# Designing a minibinder against PhoB

The target is the bacterial phosphate regulon transcriptional regulatory protein PhoB (SphR).

Target sequence: MKKLGKTILIIEDEKPLLELLSSKLQFEGFDTTLADNGKDALQIALEKHPDLILLDIIIPQMDGITMLKQLRKDEWGQSVPVIVLTNLSSGETVVAAEESGVRDFLTKTDWKVSELVDKIKNALNIRTEDELAV

Starting binder sequence: NSIEEELEEEMFQIAFMIMLVVDLLAQEGIDEERRRRLIQLLIDLLRKLREVIIELYRYRRENQ

The predicted pose of the binder on its target:
Amino acid sequence: MKKLGKTILIIEDEKPLLELLSSKLQFEGFDTTLADNGKDALQIALEKHPDLILLDIIIPQMDGITMLKQLRKDEWGQSVPVIVLTNLSSGETVVAAEESGVRDFLTKTDWKVSELVDKIKNALNIRTEDELAV
Amino acid sequence: NSIEEELEEEMFQIAFMIMLVVDLLAQEGIDEERRRRLIQLLIDLLRKLREVIIELYRYRRENQ
């Protein structure tokens, strides 16, 4: 089992998807912390200081944009990498996320699980499989 | 969001979950109980995807 020494907070209200994402990232060597709503996600992020946040914007109790804005008010939270995982986004949602310092967006239509992992590794400055193979 | 957009979002989420399940099923050393549960989840997701695709097709035909 490879261990990368990084913890990812996954924020997703669809429990099967949350578990699948956690399983995939654990297989890739990450530790994971899970949240299914924005209020809990914010508390967990500020308490545990994960290395990266994977955020589905559509979550209950505190939407992902509101959570992200509150996160960025914190000194630690100002710089933590955030990758948004979304289906389709209106221009308003994309603009709001960009104004809140989102590192990257991944649409679920991209379909490649390896692309998600590569974006996470890139955001954490970890060499990808493609870079190692060259 | 419109009904069409909601159906598209559901379709893409289901497709993404199917891809994750397939990727997990391909991992070496998966135990039989976990494989069985993932296969059952895959079957359920494929059934749901079919339902959503049919609903989306009907909606588009009725609202052209």

Every structure and binding effect described here is computed, and none has been measured.

## The middle of the interface

Problem: Is the interaction with the target likely to be reinforced by L20N, L24M, R34Q and L41K together?

Solution: No, it is likely to be severely undermined, and the variant cannot be placed reliably. In the starting design, binder Leu20 nestles among target Leu20, Leu21, Lys24 and Val113, while binder Leu41 touches target Leu20. Binder Leu24 rests against target Ser23, to which binder Arg34 hydrogen-bonds. Putting polar Asn and charged Lys against a greasy surface is a plausible cause, though no edit is isolated.

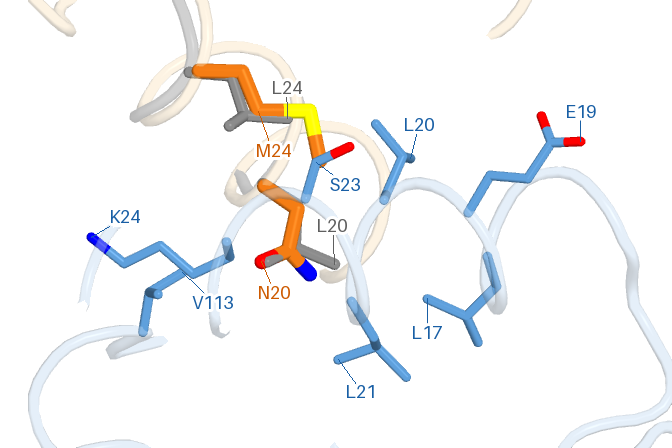
L20N and L24M are laid onto the earlier pose near target Leu20, Leu21, Ser23, Lys24 and Val113, with old side chains gray, new ones orange and target residues blue. Throughout, dashed lines are the polar contacts of just the one model drawn; the text counts only contacts that most of the models share.

Problem: In the computational model, do M17H and D23N tighten or loosen the complex?

Solution: They loosen it greatly, leaving no dependable pose. Binder Met17 lies across target Pro16, Leu17 and Leu20, and binder Asp23 forms a salt bridge with target Lys24. Histidine is more polar and less pliable than methionine, and asparagine has no charge, so either edit could be responsible.

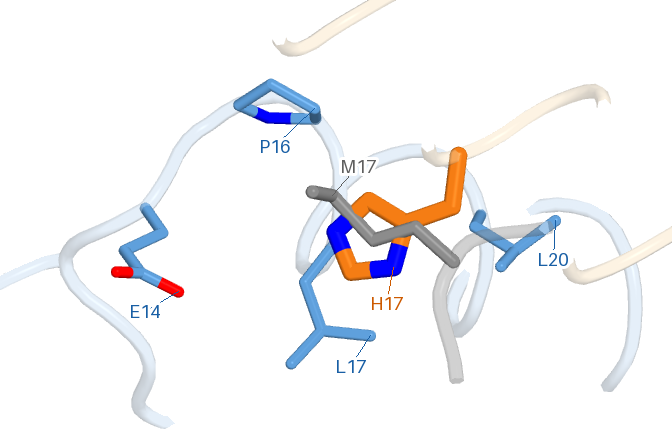
M17H is shown with target Glu14, Pro16, Leu17 and Leu20.

## Around target Lys108

Problem: For predicted binding, is the variant with Q13T and R37H an upgrade or a downgrade?

Solution: An upgrade, and it becomes the best design so far. At position 13 in the binder's first helix, threonine gives up glutamine's contact with target Leu17 but keeps the hydrogen bond to target Lys108. Binder Met17 also gains contact with target Glu14. Position 37, in the second helix, has no lasting contact before or after. A shorter hydrogen-bonding partner may suit Lys108, but the credit belongs to the pair.

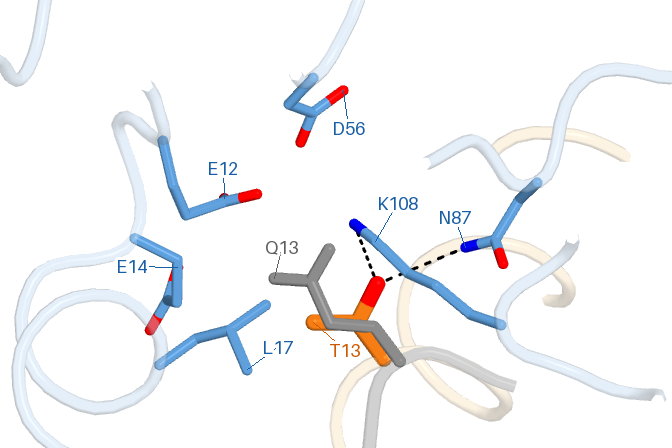
Q13T is shown with target Glu14, Leu17, Asn87 and Lys108.

Problem: How does predicted affinity change with F16A?

Solution: It falls sharply, and the binder's placement becomes uncertain. The ring of binder Phe16 sits against target Leu17, Leu21 and Lys108. Alanine's methyl group presumably leaves that largely hydrophobic space empty.

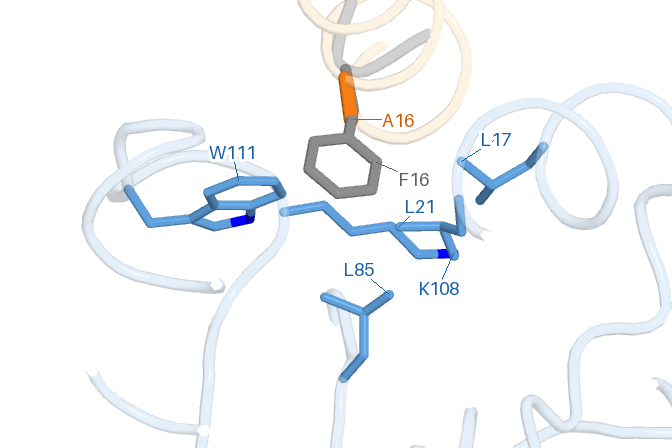
F16A is laid onto the earlier pose among target Leu17, Leu21, Leu85, Lys108 and Trp111.

Problem: Is T13I likely to be harmful to binding?

Solution: Yes, likely very harmful, with no trustworthy pose. Isoleucine branches like threonine but is bulkier and lacks the hydroxyl. Both glutamine and threonine hydrogen-bond to target Lys108 from here, which suggests that this position needs a polar group.

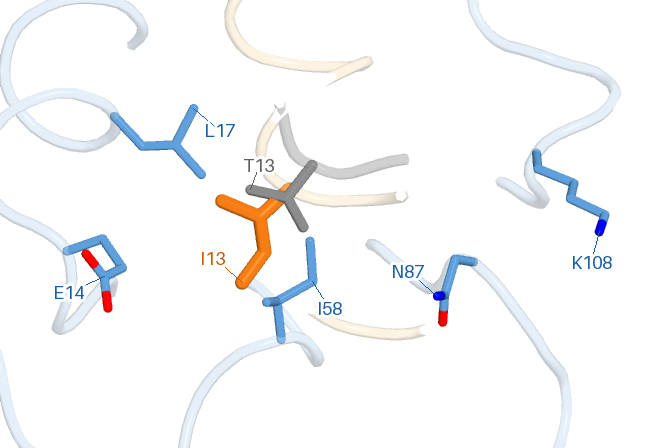
T13I is shown with target Leu17, Ile58, Asn87 and Lys108.

## Around target Leu20 and the flanks

Problem: Do M19L, V21L, L24V and L41G strengthen predicted binding?

Solution: No, it gets much weaker, and the model finds no convincing arrangement. Binder Met19 only grazes target Trp111 and Val113, but binder Val21 and Leu41 both meet target Leu20, and binder Leu24 meets target Ser23. Glycine removes a side chain and tends to destabilize helices, making L41G one suspect among the four.

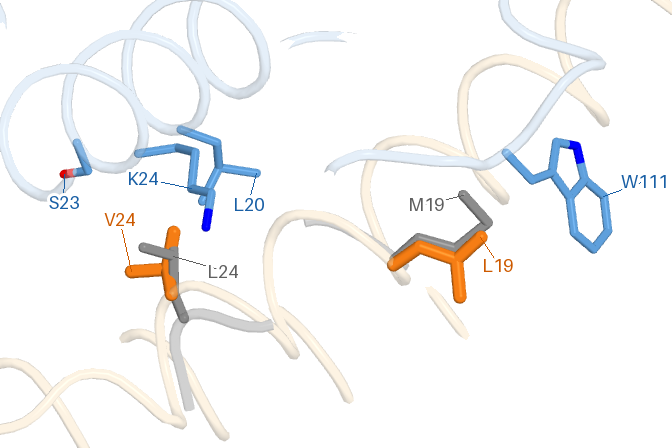
L24V and M19L are shown with target Leu20, Ser23, Lys24 and Trp111.

Problem: Is the interaction likely to be reinforced by L24Q alone?

Solution: No, it is likely to be badly undermined, with no reliable pose. Binder Leu24 leans on target Ser23, close to target Leu20 and Lys24. Although serine is polar, glutamine's amide seems a poor replacement, perhaps because leucine shields the neighboring nonpolar surface from water.

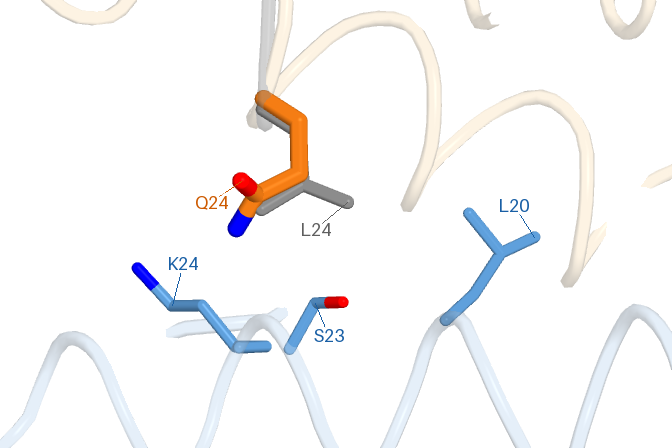
L24Q is laid onto the earlier pose beside target Leu20, Ser23 and Lys24.

Problem: Does E10R tighten or loosen the modelled complex?

Solution: It tightens the complex and is carried forward. Neither glutamate nor arginine at binder position 10 holds a steady contact, so contacts do not explain the gain. Reversing a charge in this acidic stretch of the first helix might ease repulsion.

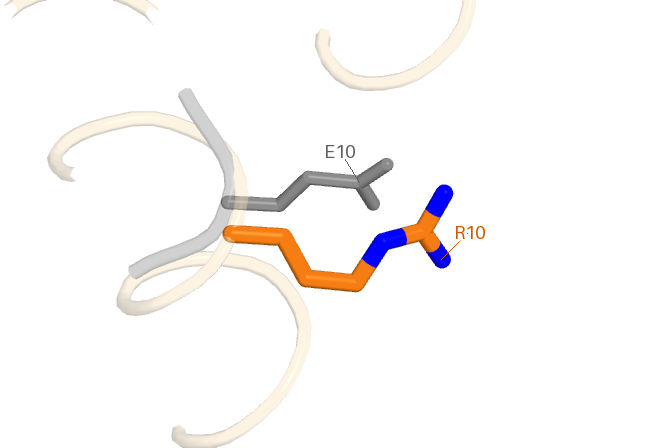
E10R is shown with no target residue close enough to draw.

Problem: For predicted binding, are V21S and E33D an upgrade or a downgrade?

Solution: An upgrade, and both are kept. Binder Val21 presses against target Leu20, whereas the smaller serine only brushes it. Binder position 33 stays out of steady contact, and binder Glu9 loses a contact with target Ile58. These changes offer no clear explanation, though valine's bulk appears dispensable.

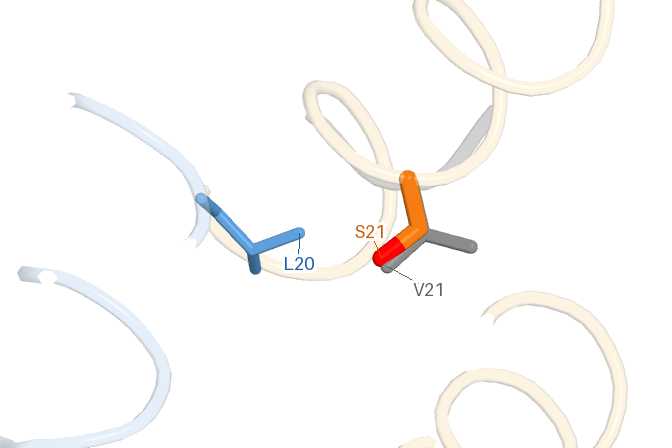
V21S is shown with target Leu20.

## The first helix and the target's loops

Problem: What happens to predicted affinity with F12M and A15S?

Solution: It holds about steady, and neither edit is kept. Methionine at binder position 12 retains phenylalanine's contact with target Thr109 and also reaches target Asn87. Serine at binder position 15 loses alanine's faint touch on target Trp111. This polar edge does not seem to require an aromatic ring.

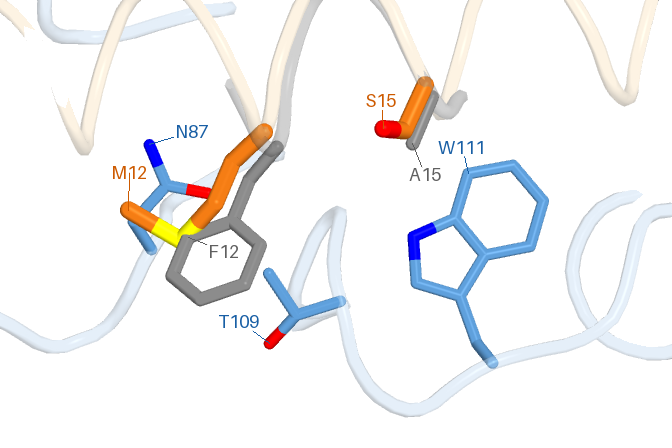
F12M and A15S are shown with target Asn87, Thr109 and Trp111.

Problem: Are M19H and L24I likely to be harmful to binding?

Solution: No, they are likely neutral, and the best design so far stands. Histidine at binder position 19 lies against target Trp111, as methionine does. Binder Leu24 now contacts target Leu20, Ser23 and Lys24, and isoleucine loses only Ser23. Set beside L24Q, this suggests that position 24 tolerates a new shape better than a polar group.

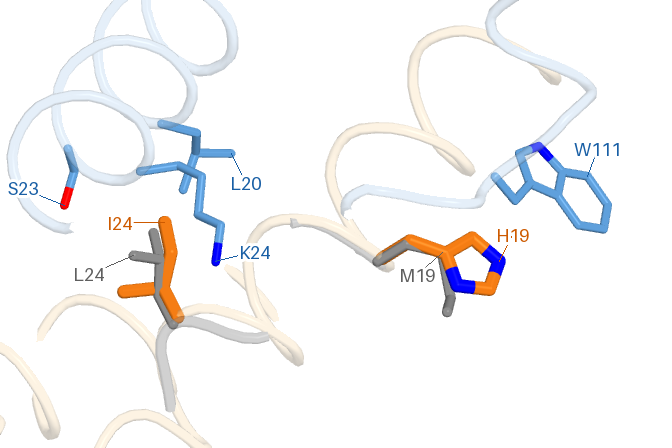
L24I and M19H are shown with target Leu20, Ser23, Lys24 and Trp111.

Problem: Do E9D, F12N, S21A and L41M strengthen predicted binding?

Solution: Yes, and all four enter the best design so far. On the binder, Asp9 keeps glutamate's contact with target Asn87 and adds a hydrogen bond to target Ser89. Asn12 still meets target Thr109, and Ala21, like serine, just skims target Leu20. Met41 extends leucine's coverage from target Leu20 to Pro16, while binder His37 gains contact with target Glu19. The added hydrogen bond and broader nonpolar contact may both help, but their shares are unknown.

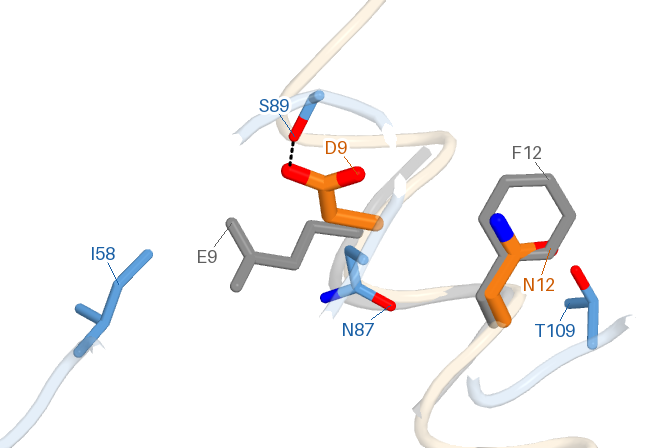
F12N and E9D are shown with target Ile58, Asn87, Ser89 and Thr109.

## The binder's loop and second helix

Problem: Is the interaction likely to be reinforced by Q27K and L45K?

Solution: No, it is likely undermined. Lysine at binder loop position 27 keeps glutamine's contact with target Phe27 but brings a positive charge close to target Lys24, and binder Leu24 loses touch with target Leu20. Binder Lys45 reaches target Pro16, which leucine does not, and binder Asp9 gains a hydrogen bond to target Asn87. Repulsion between the lysines may outweigh those additions.

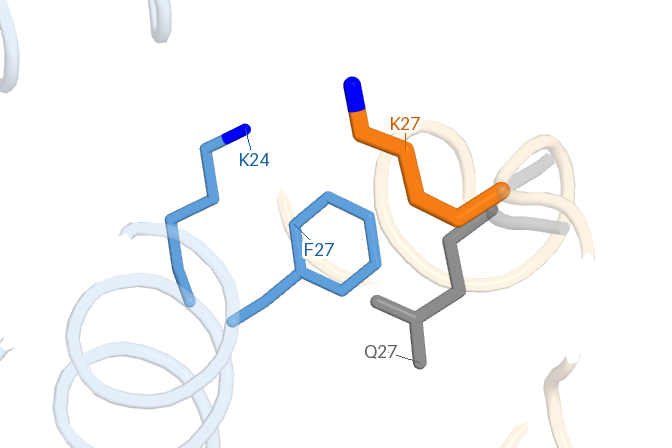
Q27K is shown with target Lys24 and Phe27.

Problem: Do M19D, Q27V, L38I and M41Y tighten or loosen the modelled complex?

Solution: They loosen it greatly. Binder Tyr41 trades methionine's contacts with target Pro16 and Leu20 for a hydrogen bond to target Glu19, while binder His37 loses its own hydrogen bond and contact with Glu19. Binder Asp19 drops the light contacts with target Trp111 and Val113, and binder Ile38 the one with target Leu20. Binder Val27 still meets target Phe27. The new bond seems poor compensation for so much lost nonpolar contact.

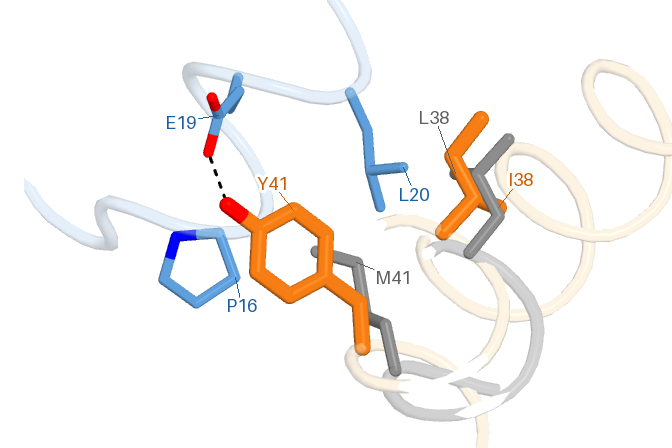
M41Y and L38I are shown with target Pro16, Glu19 and Leu20.

Problem: For predicted binding, is R34K an upgrade or a downgrade?

Solution: Neither; it is a sideways move and is not kept. Both arginine and lysine at binder position 34 hydrogen-bond to target Ser23, so either long, positive donor appears to serve.

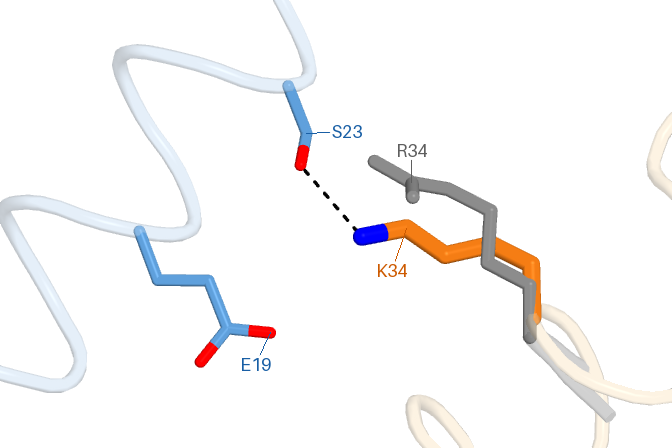
R34K is shown with target Glu19 and Ser23.

## Across both binder helices

Problem: How does predicted affinity respond to R10T, T13Y, F16W and H37Y?

Solution: It falls steeply, and no credible pose emerges. Binder Phe16 now fits among target Leu17, Leu21, Leu85 and Lys108, beside the hydrogen bond from binder Thr13 to Lys108. Larger rings at both positions may overcrowd the site. The variant also replaces binder His37, the partner of target Glu19, and undoes the favorable binder Arg10, so the cause remains open.

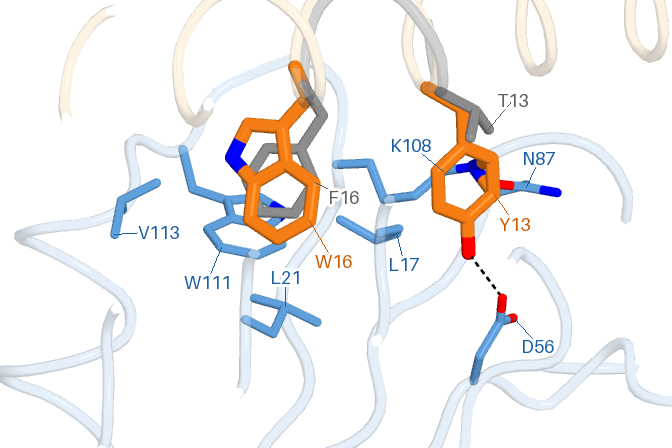
F16W and T13Y are shown with target Leu17, Leu21, Asn87, Lys108 and Trp111.

Problem: Is E55A likely to be harmful to binding?

Solution: No, it is likely neutral, and it is left out. Binder position 55, far along the second helix, makes no lasting target contact as glutamate or alanine.

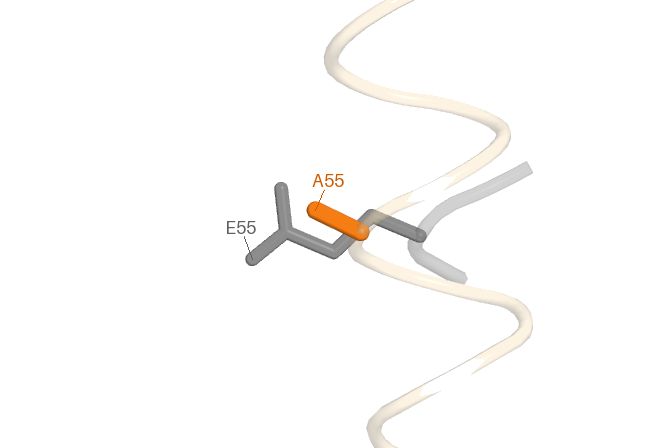
E55A is shown with no target residue near enough to draw.

Problem: Do D9E, A21R, Q27M and L38R strengthen predicted binding?

Solution: No, it gets far weaker, and the pose is unresolved. Binder Ala21 and Leu38 both sit at the fringe of target Leu20, where bulky, charged arginines probably fit badly. The other edits alter the binder's partners for target Ser89 and Phe27. Earlier designs accommodate Glu9, so it seems a less likely culprit.

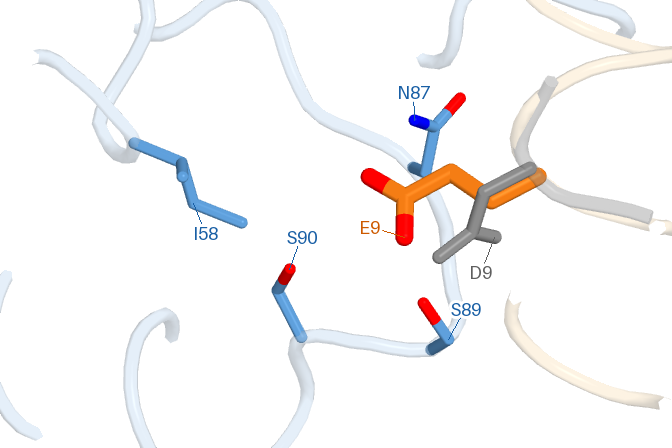
D9E is laid onto the earlier pose near target Ile58, Asn87, Ser89 and Ser90.

## The whole interface

The best design overall carries E9D, E10R, F12N, Q13T, V21A, E33D, R37H and L41M. It is predicted to bind far better than the starting design, with a confidently modelled interface.

Final binder sequence: NSIEEELEDRMNTIAFMIMLAVDLLAQEGIDEDRRRHLIQMLIDLLRKLREVIIELYRYRRENQ

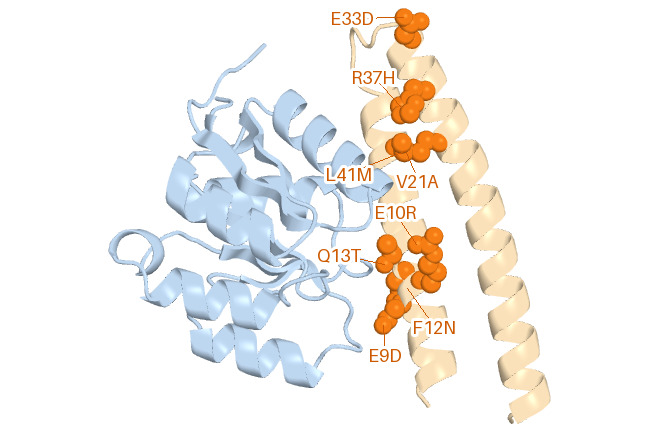
The final complex shows the target in pale blue and the binder in pale orange, with side chains that differ from the start as orange spheres.

The predictions favor a nonpolar core of binder Phe16, Met17, Leu20, Leu24 and Met41 covering target Pro16, Leu17, Leu20, Leu21, Leu85 and Val113. Single edits support Phe16 and Leu24 most directly. Around that core, they favor a compact polar group at binder position 13 for target Lys108, along with binder Asp9 for target Ser89, Asp23 for target Lys24, Arg34 or Lys34 for target Ser23, and His37 for target Glu19.

Arginine is preferred to glutamate at binder position 10 despite lacking a steady contact, small side chains appear to suit position 21, and position 12 is permissive. The predictions argue against shrinking Phe16 to alanine, making position 13 hydrophobic or making position 24 polar. Less certainly, since the edits come in groups, they also argue against crowding the site at target Lys108, putting charges against target Leu20, or placing a positive charge beside target Lys24.